The starting design is a nanobody set against a MmcQ/YjbR family DNA-binding protein from Porphyromonadaceae.

Target sequence: MDIEQFRDFCLSLPHSSESMPFGEDLVVFKVVDRIFAILSLDEGEPRVSLKCSPDRVEELRARYDAVTPGYHLNKKYWNTVYLDRDLPLPLLRQLIRHSWNEASAKLTKRVRTSLALLPLEEAD

Starting nanobody: EVQLLESGGGEVQPGGSLRLSCAASGFISRVLRQSWYRQAPGKQREWVSIILSDGSTKYAESVKGRFTISRDNAKNTLYLQMSSLRAEDTAVYYCARLVSEDDEDDNGDVSVYWGQGTLVTVKP

Structure prediction before any mutation:
């Protein structure tokens, strides 16, 4: 998945938006007001930080060279995924949806109900 | 709740200098990135400068060599030193922070906080 495909996929998710509050090298994706993805476009390898359940973080890092502990983030809840390394596209889409689900679960019940927000099916 | 309050704006003659401050209050988690933005009347908000957690800085081309971003971590305050001011620098200046919520109850969330803005007017 290239950078533009990644952006398009994130923005296709319900109530999702992008902004660049910290310059052109970092794109923040939110569901409503909760961040679910951070795209880094600096001089390093293209990478995205995604929320992940603590139950899954170590297995994903152990199985996939592309999946590393969250860069400058709480490593218990965030992975950093390198886009130019080998990772199956269906798994990357699953991880993006999983991150959206983790972030949207932190919205208030009132907000989720008023917007009819439901968890996404994570598998393709 | 984190609140950001900008100060130090005002009127100044062309070629003059101002120092903006952005003080943070409330519960403060780990600060990942801090930036300044500005919005001129009738225009979209534009990025001005960023300081990263490692202290490295970047500037928009329009302000390079004239503006300096800095911070005082002990005072929890971000600064923008502006010099050689021009009429086109007239804008409301906003600070922003990317903050890691390291509390386990927050599920490792990151948040963007914005200040209310401080007006800088450079006389024609």
């Amino acid at each position: 998945m290239d950078i533009e495909q990644f952006r398009d996929f994130c923005l296709s998710l319900p109530h999702s938006s992008e902004s660049m509050p910290f310059g052109e090298d970092l794109v923040v994706f939110k569901v409503v007001d909760r961040i679910f993805a951070i795209l880094s476009l600096d001089e390093g390898e293209p990478r995205v930080s995604l929320k992940c359940s603590p139950d899954r973080v170590e297995e994903l890092r152990a199985r996939y060279d592309a999946v590393t502990p969250g860069y400058h983030l709480n490593k218990k809840y965030w992975n950093t995924v390198y886009l130019d390394r080998d990772l199956p596209l269906p798994l990357l889409r699953q991880l993006i949806r999983h991150s959206w689900n983790e972030a949207s679960a932190k919205l208030t019940k009132r907000v989720r109900t008023s917007l009819a927000l439901l968890p996404l099916e994570e598998a393709d | 709740e984190v609140q950001l309050l900008e100060s130090g704006g005002g009127e100044v003659q062309p070629g003059g200098s101002l120092r903006l401050s952005c003080a943070a209050s409330g519960f403060i988690s780990r600060v990942l990135r801090q930036s300044w933005y500005r919005q001129a009347p009738g225009k979209q908000r534009e990025w001005v400068s960023i300081i990263l957690s490692d202290g490295s800085t970047k500037y928009a081309e329009s302000v390079k060599g004239r503006f300096t971003i800095s911070r005082d971590n002990a005072k929890n305050t971000l600064y923008l030193q502006m010099s050689s001011l021009r009429a086109e620098d007239t804008a409301v200046y906003y600070c922003a922070r990317l903050v890691s919520e390291d509390d386990e109850d927050d599920n490792g969330d990151v948040s963007v906080y914005w200040g209310q803005g401080t007006l800088v007017t450079v006389k024609p």

Numbering runs sequentially along each chain, and residues are the binder's unless called the target's. Framework and CDR side chains surround the target loop bearing P21 and F22, while CDR3 extends to the target's W78 and its basic R34, K51 and K106. All structures and outcomes here come from computation, so they are plausible predictions that no experiment has checked.

Each mutant is made from, and compared with, the working design, meaning the best so far. Its mutations are kept only if it outperforms that design.

## Positions 107 and 110

What do N107P and V110A do in CDR3?

The mutant ties with the starting design in silico. Proline keeps the contact with target Y77 but loses target K106 and a hydrogen bond to target E102, while alanine reaches the target's W78 but no longer its I35. New contacts elsewhere, including a salt bridge from R33 to target D42, may compensate.

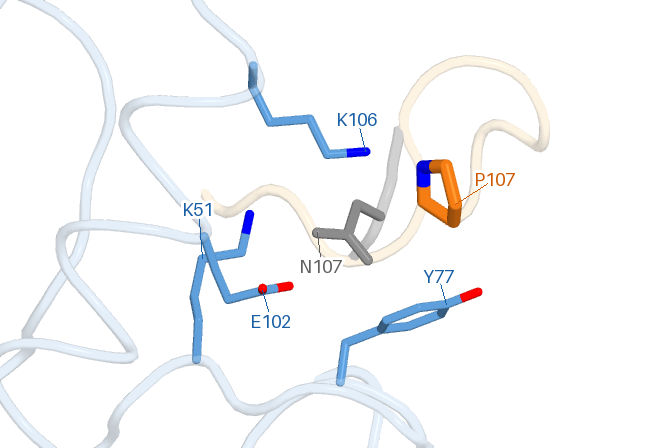
N107P beside target Y77, E102 and K106, with the old side chain gray, the new one orange and target residues blue. Each close-up shows one of several predicted models, with close polar atoms joined by dashes; the description keeps to bonds found in a majority of the models.

## Positions 33 and 102

How does R33S in CDR1 fare with D102L in CDR3?

It underperforms badly in silico, and the binder cannot be placed reliably. R33 lay against target F22 and L26, whereas D102 only grazed target N74, so shortening residue 33 is the likelier cause.

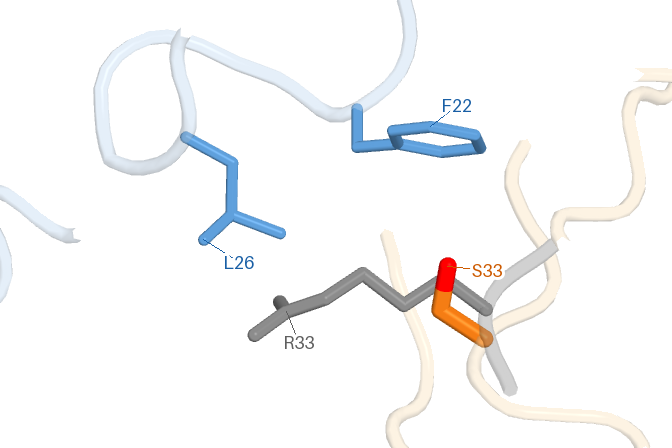
R33S beside target F22 and L26.

## Positions 33, 52 and 111

What about R33Y, L52V and S111D, one in each CDR?

This mutant outperforms the start in silico and becomes the working design. Tyrosine still covers target F22 and L26, where an aromatic ring plausibly suits better than a charge. V52 meets target H72, which leucine did not hold, and D111 lies near target R34. Framework W47 also gains target F22. No single mutation can be credited.

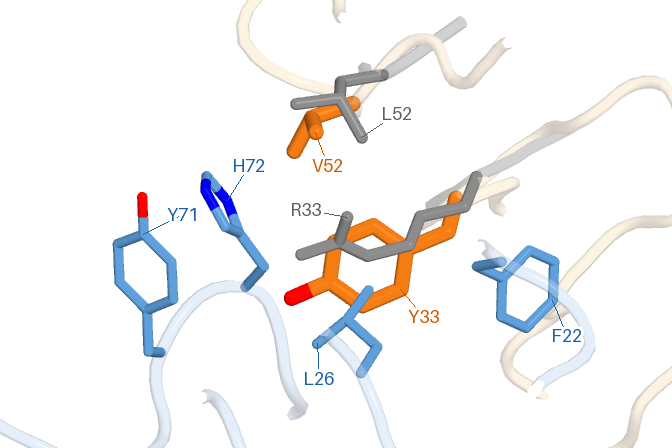
R33Y and L52V with target F22, L26, Y71 and H72.

## Positions 33, 52 and 53

What follows from Y33M with V52Y and S53L in CDR2?

The trio underperforms in silico. Methionine keeps target F22 but misses target L26. Y52 meets target H72 as valine did, but leucine cannot make serine's hydrogen bond to that histidine. K58 also shifts its salt bridge from target D25 to target D42.

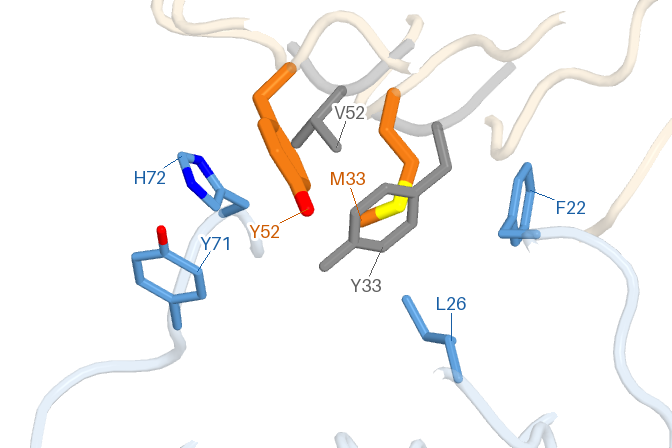
Y33M and V52Y near target F22, L26 and H72.

## Positions 107 and 112

How does CDR3 take N107L and V112W?

In silico the mutant underperforms by a wide margin, with no dependable binding arrangement. N107 rested on target K106, and V112 on target P21 and F22. Tryptophan may be too bulky for the space beside that loop.

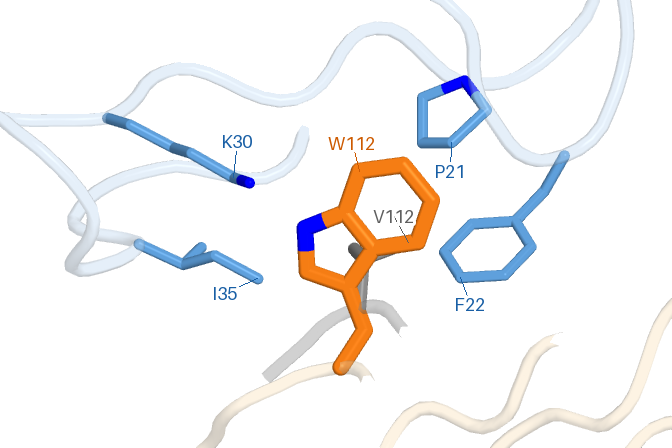
V112W among target P21, F22, K30 and I35.

## Positions 33 and 112

What happens with Y33H and V112Y?

They heavily underperform the working design in silico. Y112 keeps valine's contacts, adds target V28 and I35, and hydrogen-bonds to target S19 and K30, while H33 loses target L26. That loss or crowding at 112 could be responsible; added contacts alone do not ensure a better design.

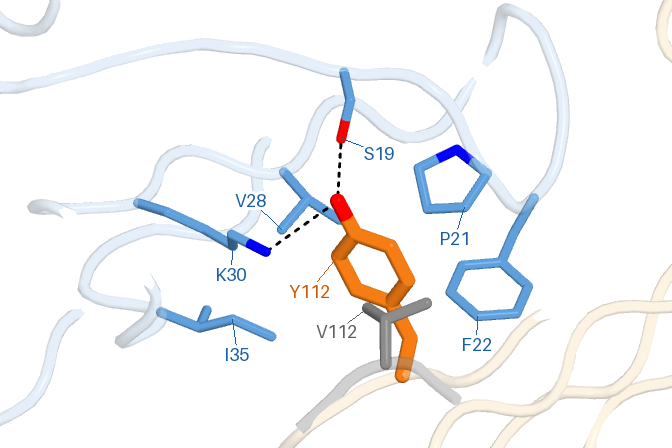
V112Y with target S19, P21, F22, V28, K30 and I35.

## Positions 96 and 109

Where do A96M and D109W, both in CDR3, lead?

The mutant underperforms severely in silico and finds no convincing placement. A96 sat at the edge of target P21 and F22. D109 formed salt bridges with target R34 and K51, and replacing its charge with a large neutral ring probably removes an anchor.

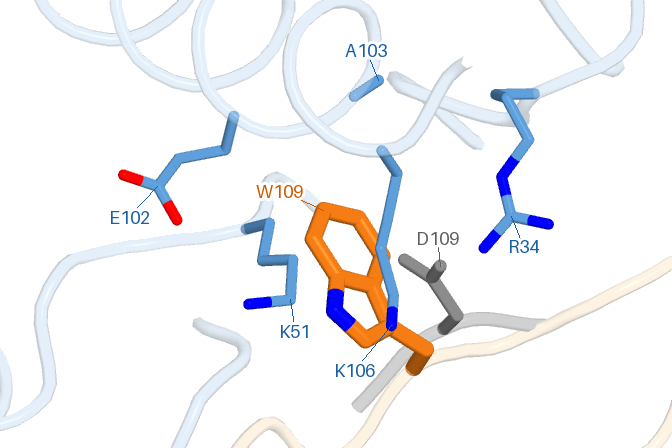
D109W near target R34, K51 and K106.

## Positions 33 and 108

What if Y33N is paired with G108K in CDR3?

The pair greatly underperforms in silico, leaving the binder's position uncertain. Asparagine offers target F22 and L26 little of tyrosine's surface. G108 made a backbone hydrogen bond to target W78, a close approach that may leave no room for lysine.

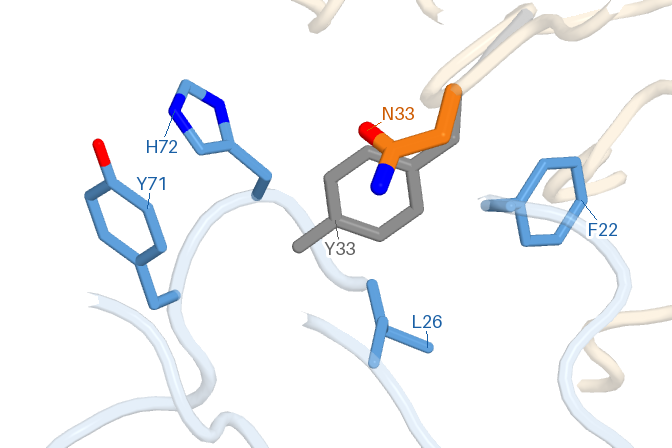
Y33N beside target F22, L26, Y71 and H72.

## Positions 98 and 111

How do the CDR3 glutamates L98E and D111E fare?

They underperform sharply in silico, and no trustworthy complex emerges. L98 pressed against target F22, while D111 only skimmed target D33, R34 and I35. A charge beside the nonpolar phenylalanine is the more likely problem.

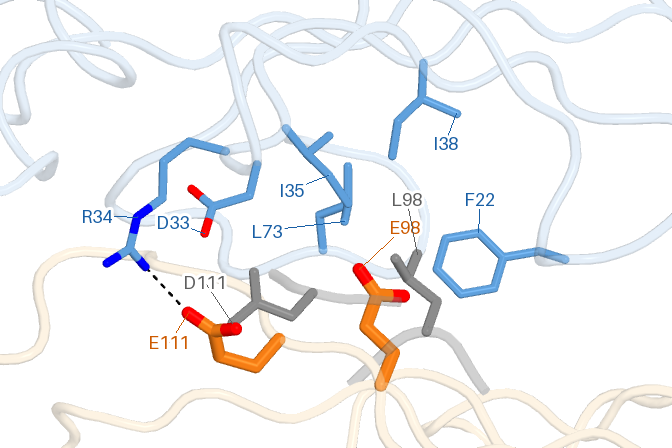
L98E and D111E with target F22, D33, R34 and I35.

## Positions 100 and 103

What comes of moving a negative charge along CDR3 with S100E and D103S?

The mutant outperforms the working design in silico, and both mutations are kept. E100 hydrogen-bonds to N74 in a target loop, where serine had no lasting partner. Residue 103 stays free of the target in either form, so glutamate's longer reach is a plausible explanation, though it is not tested alone.

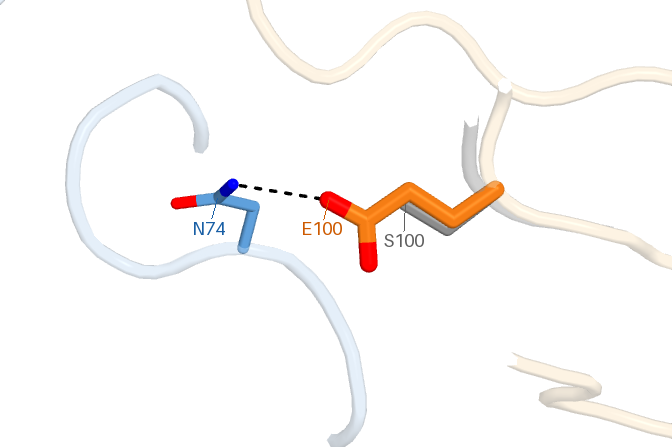
S100E beside target N74.

## Positions 32 and 106

What is the effect of L32I in CDR1 with D106N in CDR3?

Together they outperform in silico, giving a new working design. Isoleucine settles against target H72, which leucine merely brushed. Residue 106 remains peripheral, moving from near target K51 and K106 toward target N74 and Y77. Either mutation could contribute.

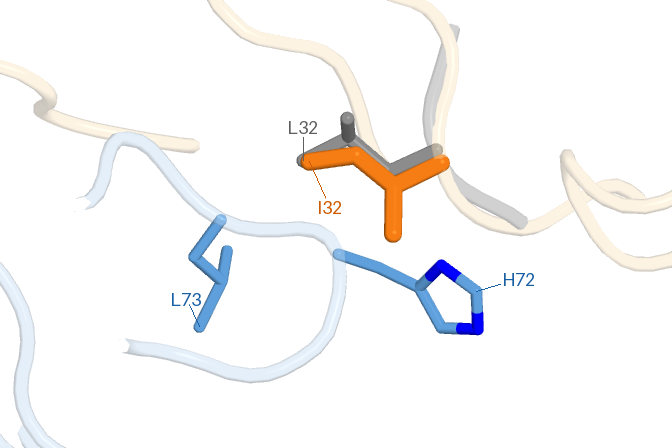
L32I next to target H72 and L73.

## Positions 58, 106 and 109

How does K58Y in CDR2 do alongside N106Y and D109H?

It underperforms by far in silico. Y58 loses lysine's salt bridge to target D25, and Y106 finds no stable partner. H109 still touches target R34 but gives up the salt bridges to it and to target K51, suggesting that matched charges matter here.

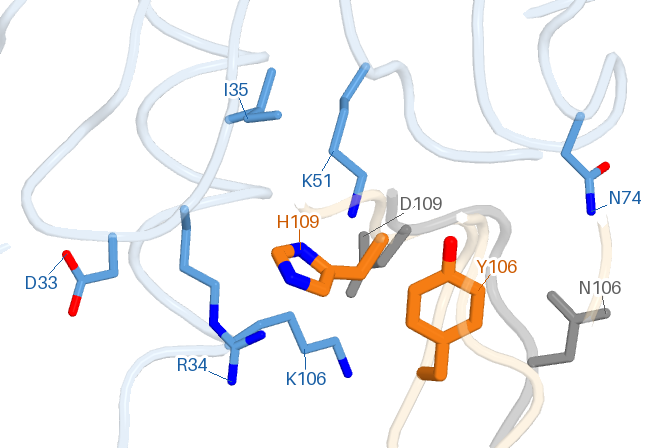
D109H and N106Y with target R34, K51, N74 and K106.

## Positions 35, 50 and 96

What do S35L, I50L and A96M do around target F22?

In silico they underperform substantially. L35, in CDR1, loses serine's hydrogen bond to the backbone of target P21. M96 gains target F22, but L50 in CDR2 nearly loses it. V112 comes off the same loop and V110 leaves target W78, so added bulk may be displacing CDR3.

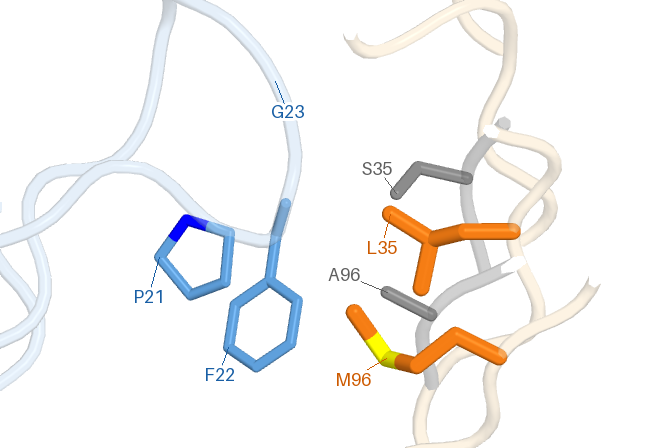
S35L and A96M around target P21, F22 and G23.

## Positions 32 and 100

What about the glutamines I32Q and E100Q?

This mutant underperforms drastically in silico. Q32 still lies against target H72, and Q100 contacts target N74, hydrogen-bonding to its backbone. The contacts do not explain so large a drop.

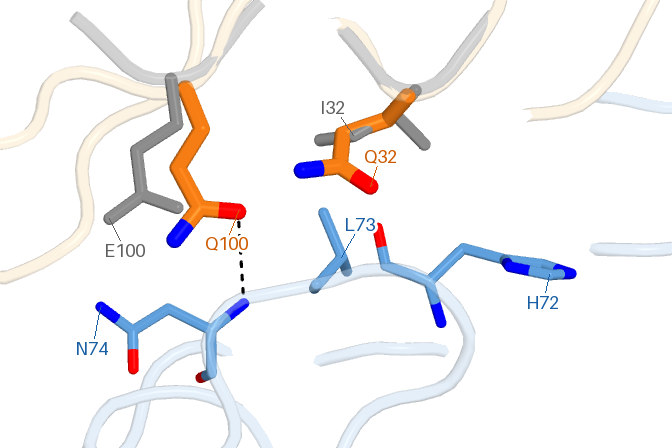
E100Q and I32Q with target H72, L73 and N74.

## Positions 54 and 97

How do D54L in CDR2 and R97W in CDR3 compare?

They come out level in silico, so the working design stands. Leucine meets target H72 as aspartate did, and residue 97 remains marginal to target F22. I32 gains target L73 while V52 loses target H72, perhaps an even trade.

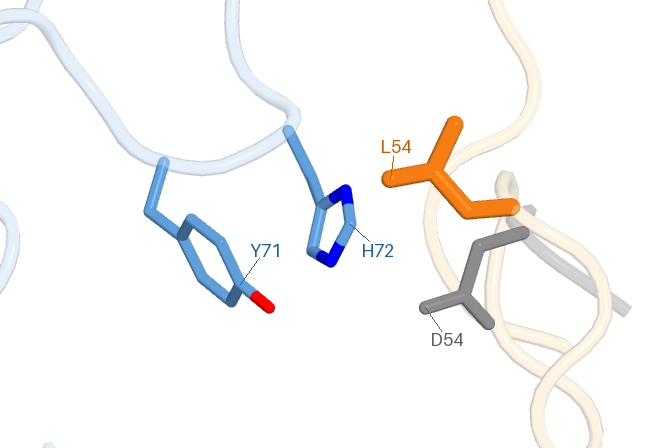
D54L beside target Y71 and H72.

## What the target wants

The best design carries L32I, R33Y, L52V, S100E, D103S, D106N and S111D. It far outperforms the start in silico, and its interface is predicted with confidence.

Final nanobody: EVQLLESGGGEVQPGGSLRLSCAASGFISRVIYQSWYRQAPGKQREWVSIIVSDGSTKYAESVKGRFTISRDNAKNTLYLQMSSLRAEDTAVYYCARLVEEDSEDNNGDVDVYWGQGTLVTVKP

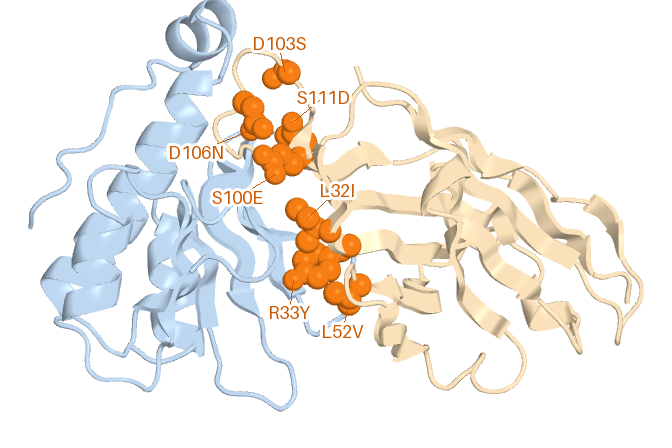
The whole final complex, with the target pale blue, the binder pale orange and side chains that differ from the start as orange spheres.

The predictions favor a snug, largely nonpolar cradle for target P21 and F22: aromatic Y33, Y37, W47 and W114, aliphatic I50, L98 and V112, and a small hydrogen-bonding serine at 35. At 33, they favor a side chain that also reaches target L26.

Around this core they favor matched charges, with K58 facing target D25, D109 facing target R34 and K51, and D111 facing target R34. They also favor glycine at 108 beside target W78, branched I32 and V52 against target H72, and glutamate at 100 for target N74. Positions 54, 97, 107 and 110 appear to tolerate some change.

Because mutations come in groups, each lesson is an inference, but the predictions argue against short polar residues at 33, extra bulk at 35, 96, 108 or 112, a charge at 98, and losing the aspartate at 109.